**Researcher:** The target is vertebrate cytochrome c oxidase subunit 6B1, with this sequence: MSKKNIVIYENLFILCTDYYRCQKALDAKGVDTAPCDWYKRVYKSLCPLSWIEKWDSQREDGTFPGKL

The starting design is an 84-residue minibinder: SDEEELLRLPRELLRYIQRFNKLPEDNPEAVSEITDRINKILRLIRKATKAIPKGDKKKVKKIIKKIRKDLKKLRKAVEKLAAQ

Structure prediction before any mutation:
């Protein structure tokens, strides 16, 4: 993977983590997490499906590199 | 609407990222400039995305204007690199 791809990938990855961070924050408050779906729509418009599937698998495995 | 724009603008950015990824890296100054601008636009998209659920419509519109400006500059920079 080229250096420019790595930096761009990391910034796209941050957008993905915003969705999960939103869900965690609203769940902790005991409120409906539906507003977080907006974050998901945004990162899906930027990220290839294969990257999203990889990140989803990593979250299930506990190997997800992003801070949640 | 601002929401529709925040779904359209990231798709436009992705097209320029894909074009940029296919270009040679033998002009480091241009590569650095384009990379920095892509990351700036990504940060602006993130900021606007956070502002939507807060209902801060003035902030969202201001950020969208800035994203549009930076996308025009990105397009020109990518086209210039592709033409060399």

How does it sit?

**Modeller:** The structures and the verdicts on binding are all computed, not measured. Two binder helices lie against a helical face of the target. From helix 1, E3, L6 and L7 gather around target W38, P10 and L14 meet target L46, and I17 rests on target I8. From helix 2, N39 hydrogen-bonds to target N11, L42 sits against target N11, L12 and L46, R46 forms a salt bridge with target D18, and T49 lies by target W38. This is our first parent, the best design so far, against which a variant is judged.

**Researcher:** What does T35→Q do in helix 2?

**Modeller:** The predicted effect is neutral. Threonine only grazes target K4 and V7, while the longer glutamine lies against K4 and hydrogen-bonds to its backbone. The added bond brings no evident benefit, so the parent stays.

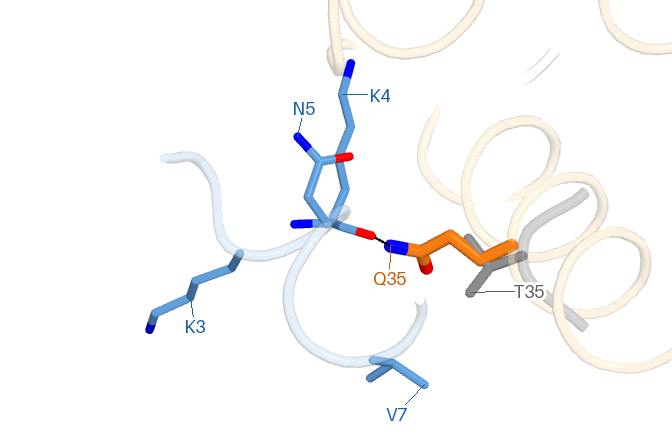
T35→Q near target K4 and V7, with the old side chain gray, the new one orange and target residues blue. In every panel, a dashed line is a polar contact in that particular model; some don't hold up in repeat predictions, and the text doesn't count them.

**Researcher:** And P10→F/R46→H, one in each helix?

**Modeller:** By the model, this variant is about as likely to bind, and it is not kept. Phenylalanine retains proline's contact with target L46 and also reaches L12 and L15. Histidine stays against target I14 and L15, but trades the salt bridge to D18 for a hydrogen bond. The substitutions could each be harmless, or could offset each other.

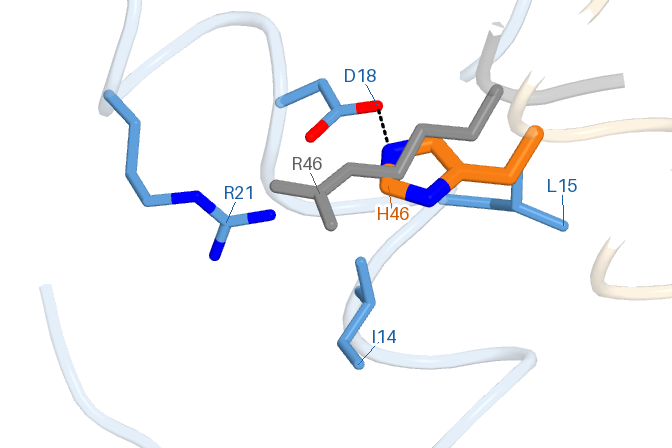
R46→H beside target I14, L15, D18 and R21.

**Researcher:** What about L6→I/L23→V?

**Modeller:** Predicted binding is essentially unchanged. Isoleucine covers target W38 as leucine does, a similar hydrocarbon against the same ring. In the loop, V23 makes a backbone hydrogen bond to target K4, which L23 only brushes.

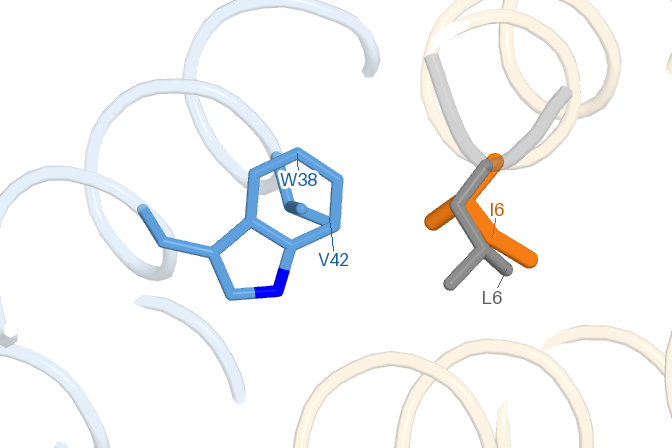
L6→I beside target W38 and V42.

**Researcher:** Does L14→I in helix 1 matter?

**Modeller:** It makes no appreciable difference to the prediction. Either isomer gives target L46 a hydrophobic partner. Binder R11 loses its contact with target S45, apparently at little cost.

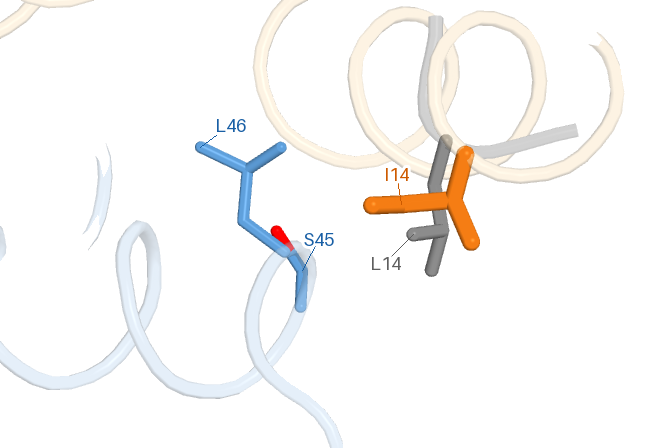
L14→I near target S45 and L46.

**Researcher:** And in combination, as L14→I/F20→Y?

**Modeller:** Again the predicted effect is neutral. I14 still meets target L46, and tyrosine keeps phenylalanine's packing and backbone hydrogen bond with target K4. Some contacts lapse elsewhere, including the bond from binder N21 to target N5, which suggests that bond is dispensable.

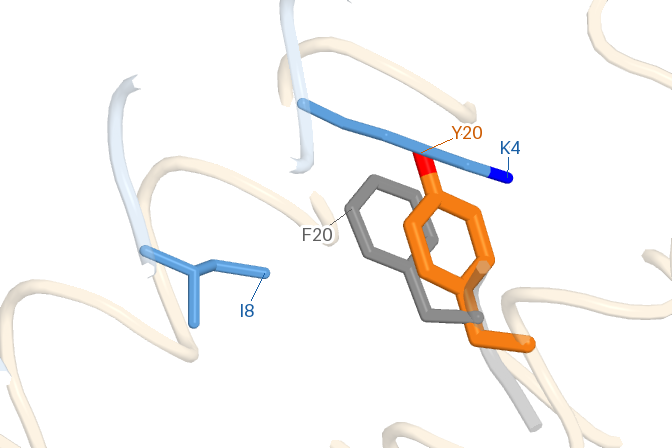
F20→Y beside target K4 and I8.

**Researcher:** What happens with N39→Y in helix 2?

**Modeller:** The variant is less likely to bind, by the model. Asparagine's compact amide hydrogen-bonds to target N11, and a bulky ring plausibly cannot do so in the same space. That is an inference, because the variant has no reliable predicted arrangement on the target. N39 stays.

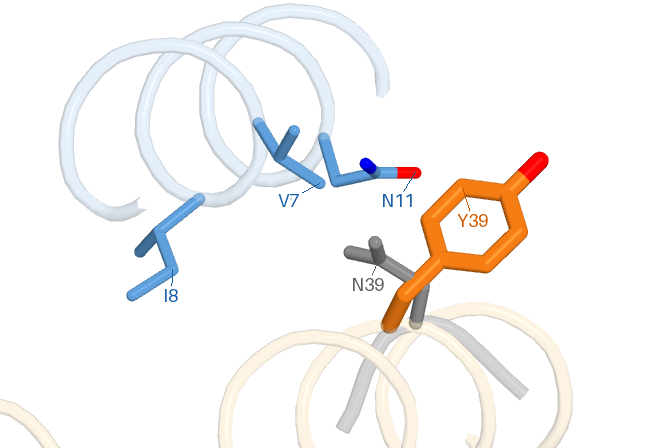
N39→Y near target V7, I8 and N11.

**Researcher:** Further along that helix, K50→M?

**Modeller:** The modelled chance of binding holds level. Methionine lies against target Y39 as lysine does, so the positive charge seems unnecessary there. Binder T49 loses its backbone hydrogen bond to target W38, and the substitution is not adopted.

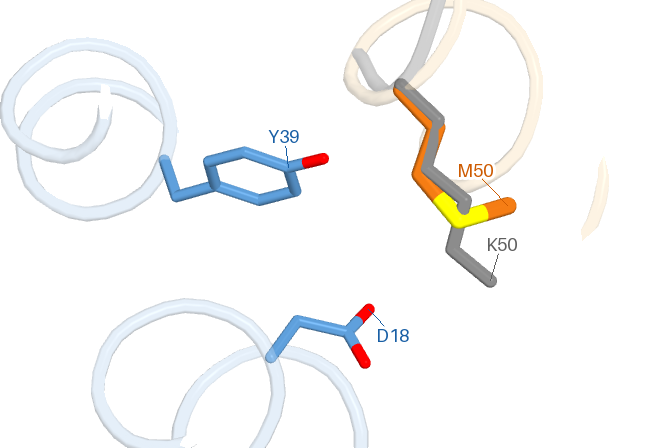
K50→M near target D18 and Y39.

**Researcher:** How does N39→W/R46→I fare?

**Modeller:** The predicted effect is negative. It removes both the amide that bonds to target N11 and the charge that pairs with target D18. Neither new side chain can be placed with confidence. Losing those polar partners is a reasonable explanation, though the blame cannot be divided.

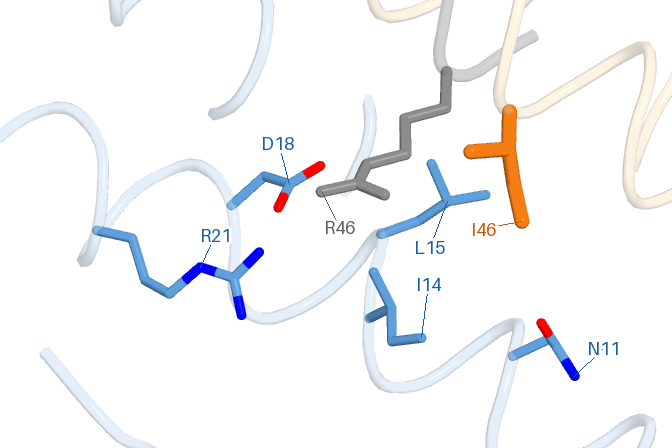
R46→I among target I14, L15, D18 and R21.

**Researcher:** And E25→P/R46→E?

**Modeller:** By the model, binding is less likely. Proline removes the loop's salt bridge to target K4, while glutamate puts a negative charge where arginine pairs with target D18. Repulsion from D18 could outweigh any attraction to nearby target R21, but the new geometry is uncertain and either substitution may contribute.

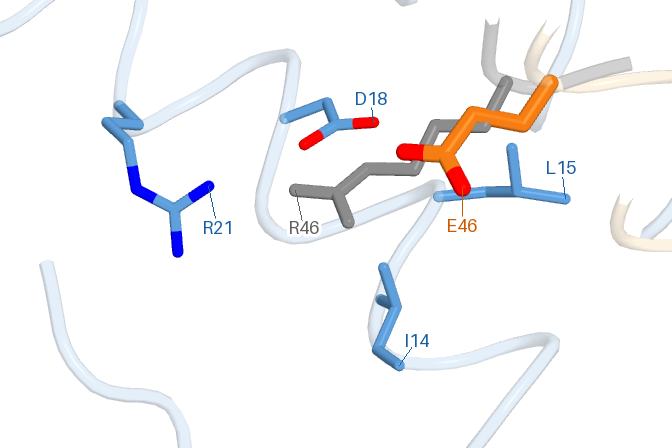
R46→E near target D18 and R21.

**Researcher:** What of L23→S/T35→D?

**Modeller:** Its predicted effect is negative, and the contacts do not explain why. Binder L23 only skims target K4, T35 only skims K4 and V7, and the variant gives no trustworthy structure to compare. Valine and glutamine are tolerated at these respective positions, so the particular replacements seem to matter.

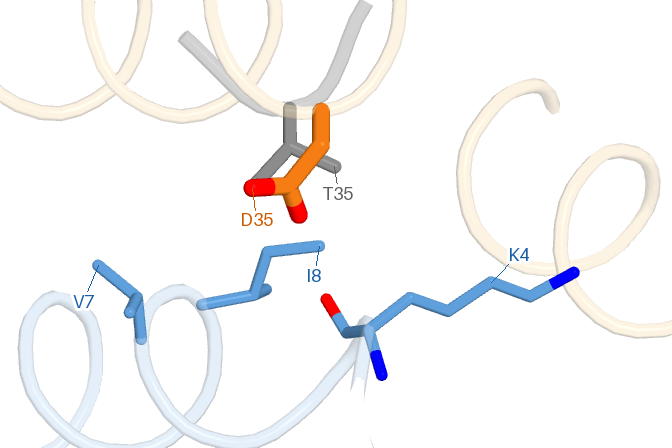
T35→D near target K4, V7 and I8.

**Researcher:** What does P10→H/L42→N give?

**Modeller:** A design less likely to bind, by the model. Both original residues touch target L46, and L42 also meets N11 and L12. Where the replacements settle is unclear. Polar groups are costly to bury against leucines, which may explain the result, although neither substitution is seen alone.

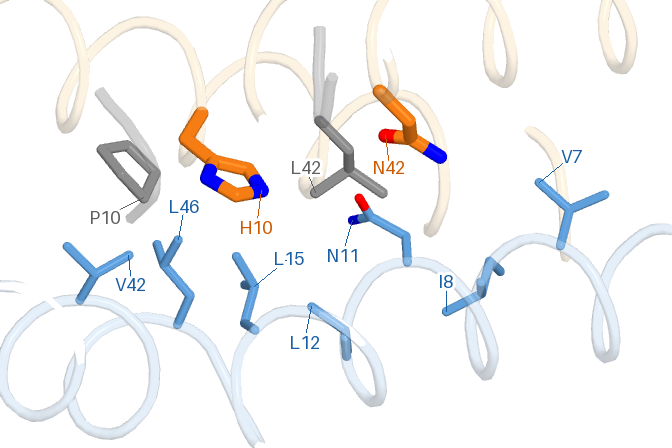
P10→H/L42→N with target N11, L12, L15 and L46.

**Researcher:** How about L7→I/N21→G, both in helix 1?

**Modeller:** The prediction is about level with the parent, which stays. Isoleucine keeps target R41 and V42 but lets go of W38, and glycine gives up the hydrogen bond to target N5. New contacts, including binder L14 with target P48 and binder E25 with target S2, may compensate.

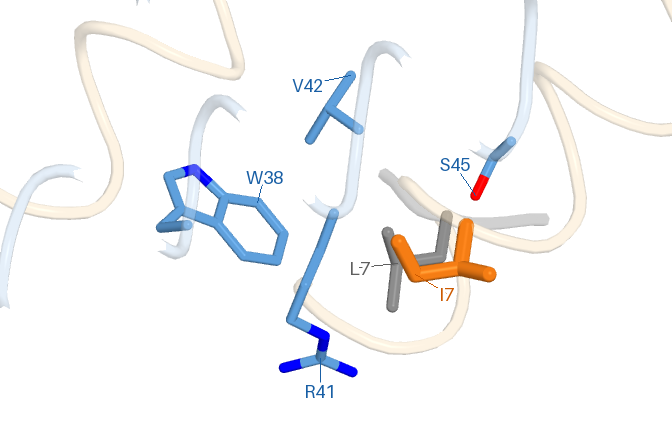
L7→I beside target W38, R41 and V42.

**Researcher:** What about R46→F alone?

**Modeller:** The predicted effect is negative, with no dependable placement for the ring. Arginine offers both a hydrocarbon stem to target I14 and L15 and a charged tip to D18. Phenylalanine could supply only the nonpolar part. Since the variant with histidine bonds to D18 and holds level, a polar partner for that aspartate looks important.

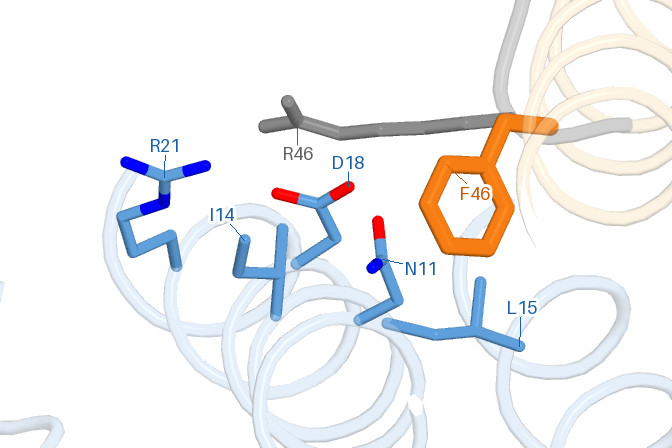
R46→F near target I14, L15 and D18.

**Researcher:** And L13→M in helix 1?

**Modeller:** It is no more or less likely to bind, by the model. Both side chains hardly reach target L46, so the position is peripheral. Some packing slips elsewhere, including binder L7 against target V42, without evident consequence.

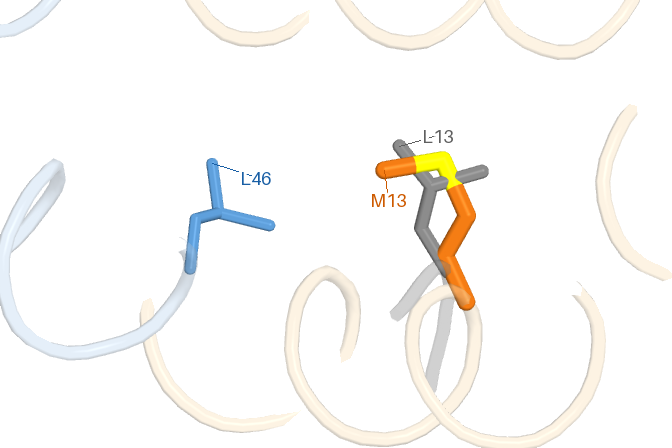
L13→M near target L46.

**Researcher:** What follows from L6→E/L7→R?

**Modeller:** Binding becomes less likely in the prediction. Both leucines cover target W38, and L7 also meets R41 and V42. Charged replacements probably suit this largely nonpolar patch poorly, and arginine might be repelled by target R41, though the variant's structure is too uncertain to show it.

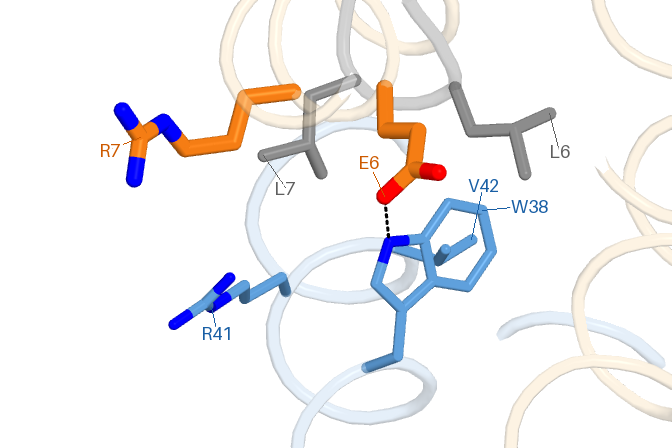
L6→E/L7→R beside target W38, R41 and V42.

**Researcher:** What does T49→N do in helix 2?

**Modeller:** The predicted effect is strongly positive, and this variant becomes the parent. Threonine touches target W38, Y39 and V42 and bonds to W38 through its backbone. Asparagine concentrates on W38, lying against it and hydrogen-bonding through its side chain. Elsewhere, binder R11 swaps packing against target S45 for a bond to its backbone, binder I45 gains target L15, and binder K50 leaves target Y39. The amide may be a better partner for the tryptophan, helping both helices settle.

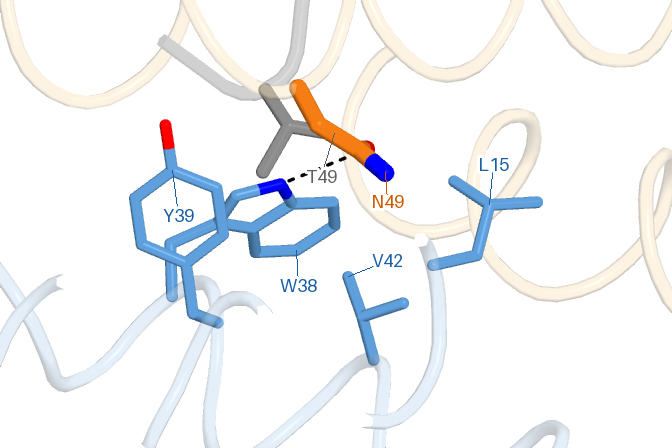
T49→N among target W38, Y39 and V42.

**Researcher:** With N49 in place, what about E25→Q/S32→E?

**Modeller:** The predicted effect is neutral, so neither is carried forward. In this parent, loop residue E25 only grazes target S2 and N5, and glutamine finds no lasting contact. In helix 2, S32 hydrogen-bonds to target K4, whereas glutamate scarcely reaches it. Opposite charges nearby do not guarantee a salt bridge.

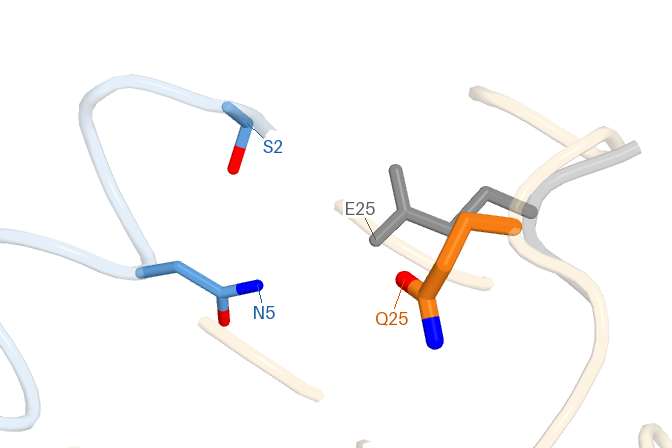
E25→Q near target S2 and N5.

**Researcher:** And I17→N/L42→F?

**Modeller:** This variant is far more likely to bind, by the model, and becomes the parent, retaining N49. Phenylalanine keeps leucine's contacts with target N11 and L12 and adds I8 and L15. Binder N17 still touches target I8 but gives up isoleucine's contact with L12. Binder L14 shifts from target L46 to I8, while binder F20 and I38 leave I8. The broad ring plausibly fills this hydrophobic stretch better, but the gain belongs to the pair, since neither substitution is isolated.

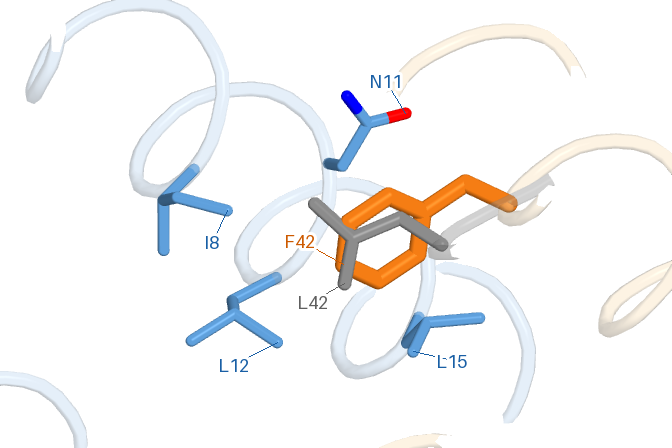
L42→F among target I8, N11, L12 and L15.

**Researcher:** What does I38→S do on that parent?

**Modeller:** The predicted effect is negative, so isoleucine stays. From helix 2 it rests against target V7, whereas the small, polar serine makes no stable contact. Binder F42 gains target I14, but binder T35 loses target V7, and binder N21 and N39 lose their hydrogen bonds to target K4 and N11. I38 may therefore brace the contacts around it.

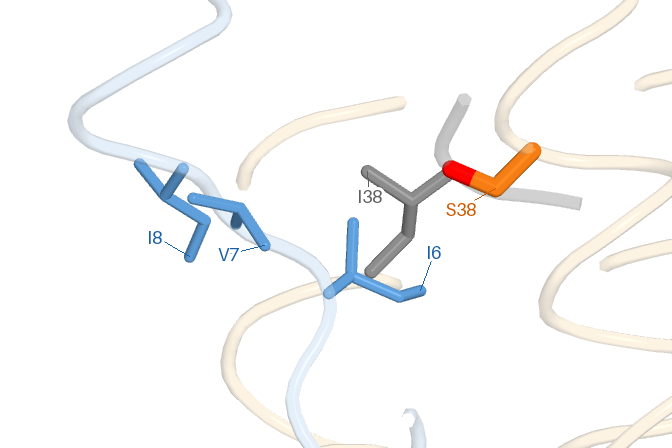
I38→S near target I6, V7 and I8.

**Researcher:** Which design is best overall?

**Modeller:** The one carrying I17→N/L42→F/T49→N. It has a confidently predicted interface and, by the model, is far more likely to bind than the start. Its sequence is: SDEEELLRLPRELLRYNQRFNKLPEDNPEAVSEITDRINKIFRLIRKANKAIPKGDKKKVKKIIKKIRKDLKKLRKAVEKLAAQ

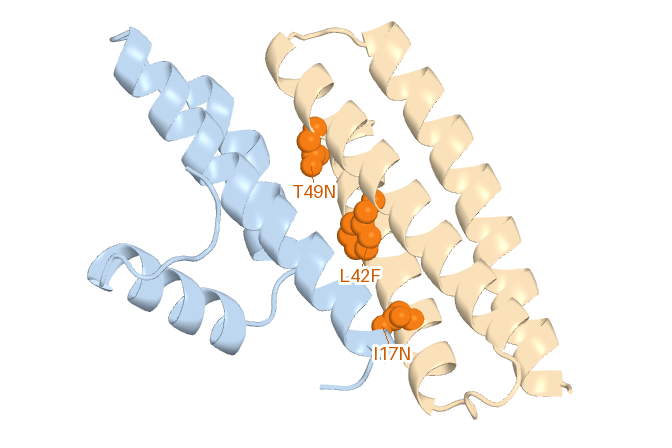
The whole final complex, with the target pale blue, the binder pale orange and the side chains of I17→N/L42→F/T49→N as orange spheres.

**Researcher:** So what does this target want from a binder?

**Modeller:** The predictions favor covering two hydrophobic patches, with well-placed polar partners alongside. Along target V7, I8, L12 and L15, they favor a nonpolar side chain such as isoleucine at binder position 38, and phenylalanine at 42 together with asparagine at 17. Around target W38 and V42, they favor aliphatic residues at binder positions 6 and 7, and asparagine at 49 to hydrogen-bond with the tryptophan. Binder position 39 does best with a small amide facing target N11, and 46 with a side chain able to bond to target D18.

They argue against a bulky aromatic at binder position 39, phenylalanine at 46 and serine at 38. Paired substitutions also caution, less specifically, against isoleucine or glutamate at 46, charges at 6 and 7, polar residues at 10 and 42, and serine at 23 with aspartate at 35. Replacements of similar size at 13, 14, 20 and 50 are tolerated in the starting design, but bring no predicted gain.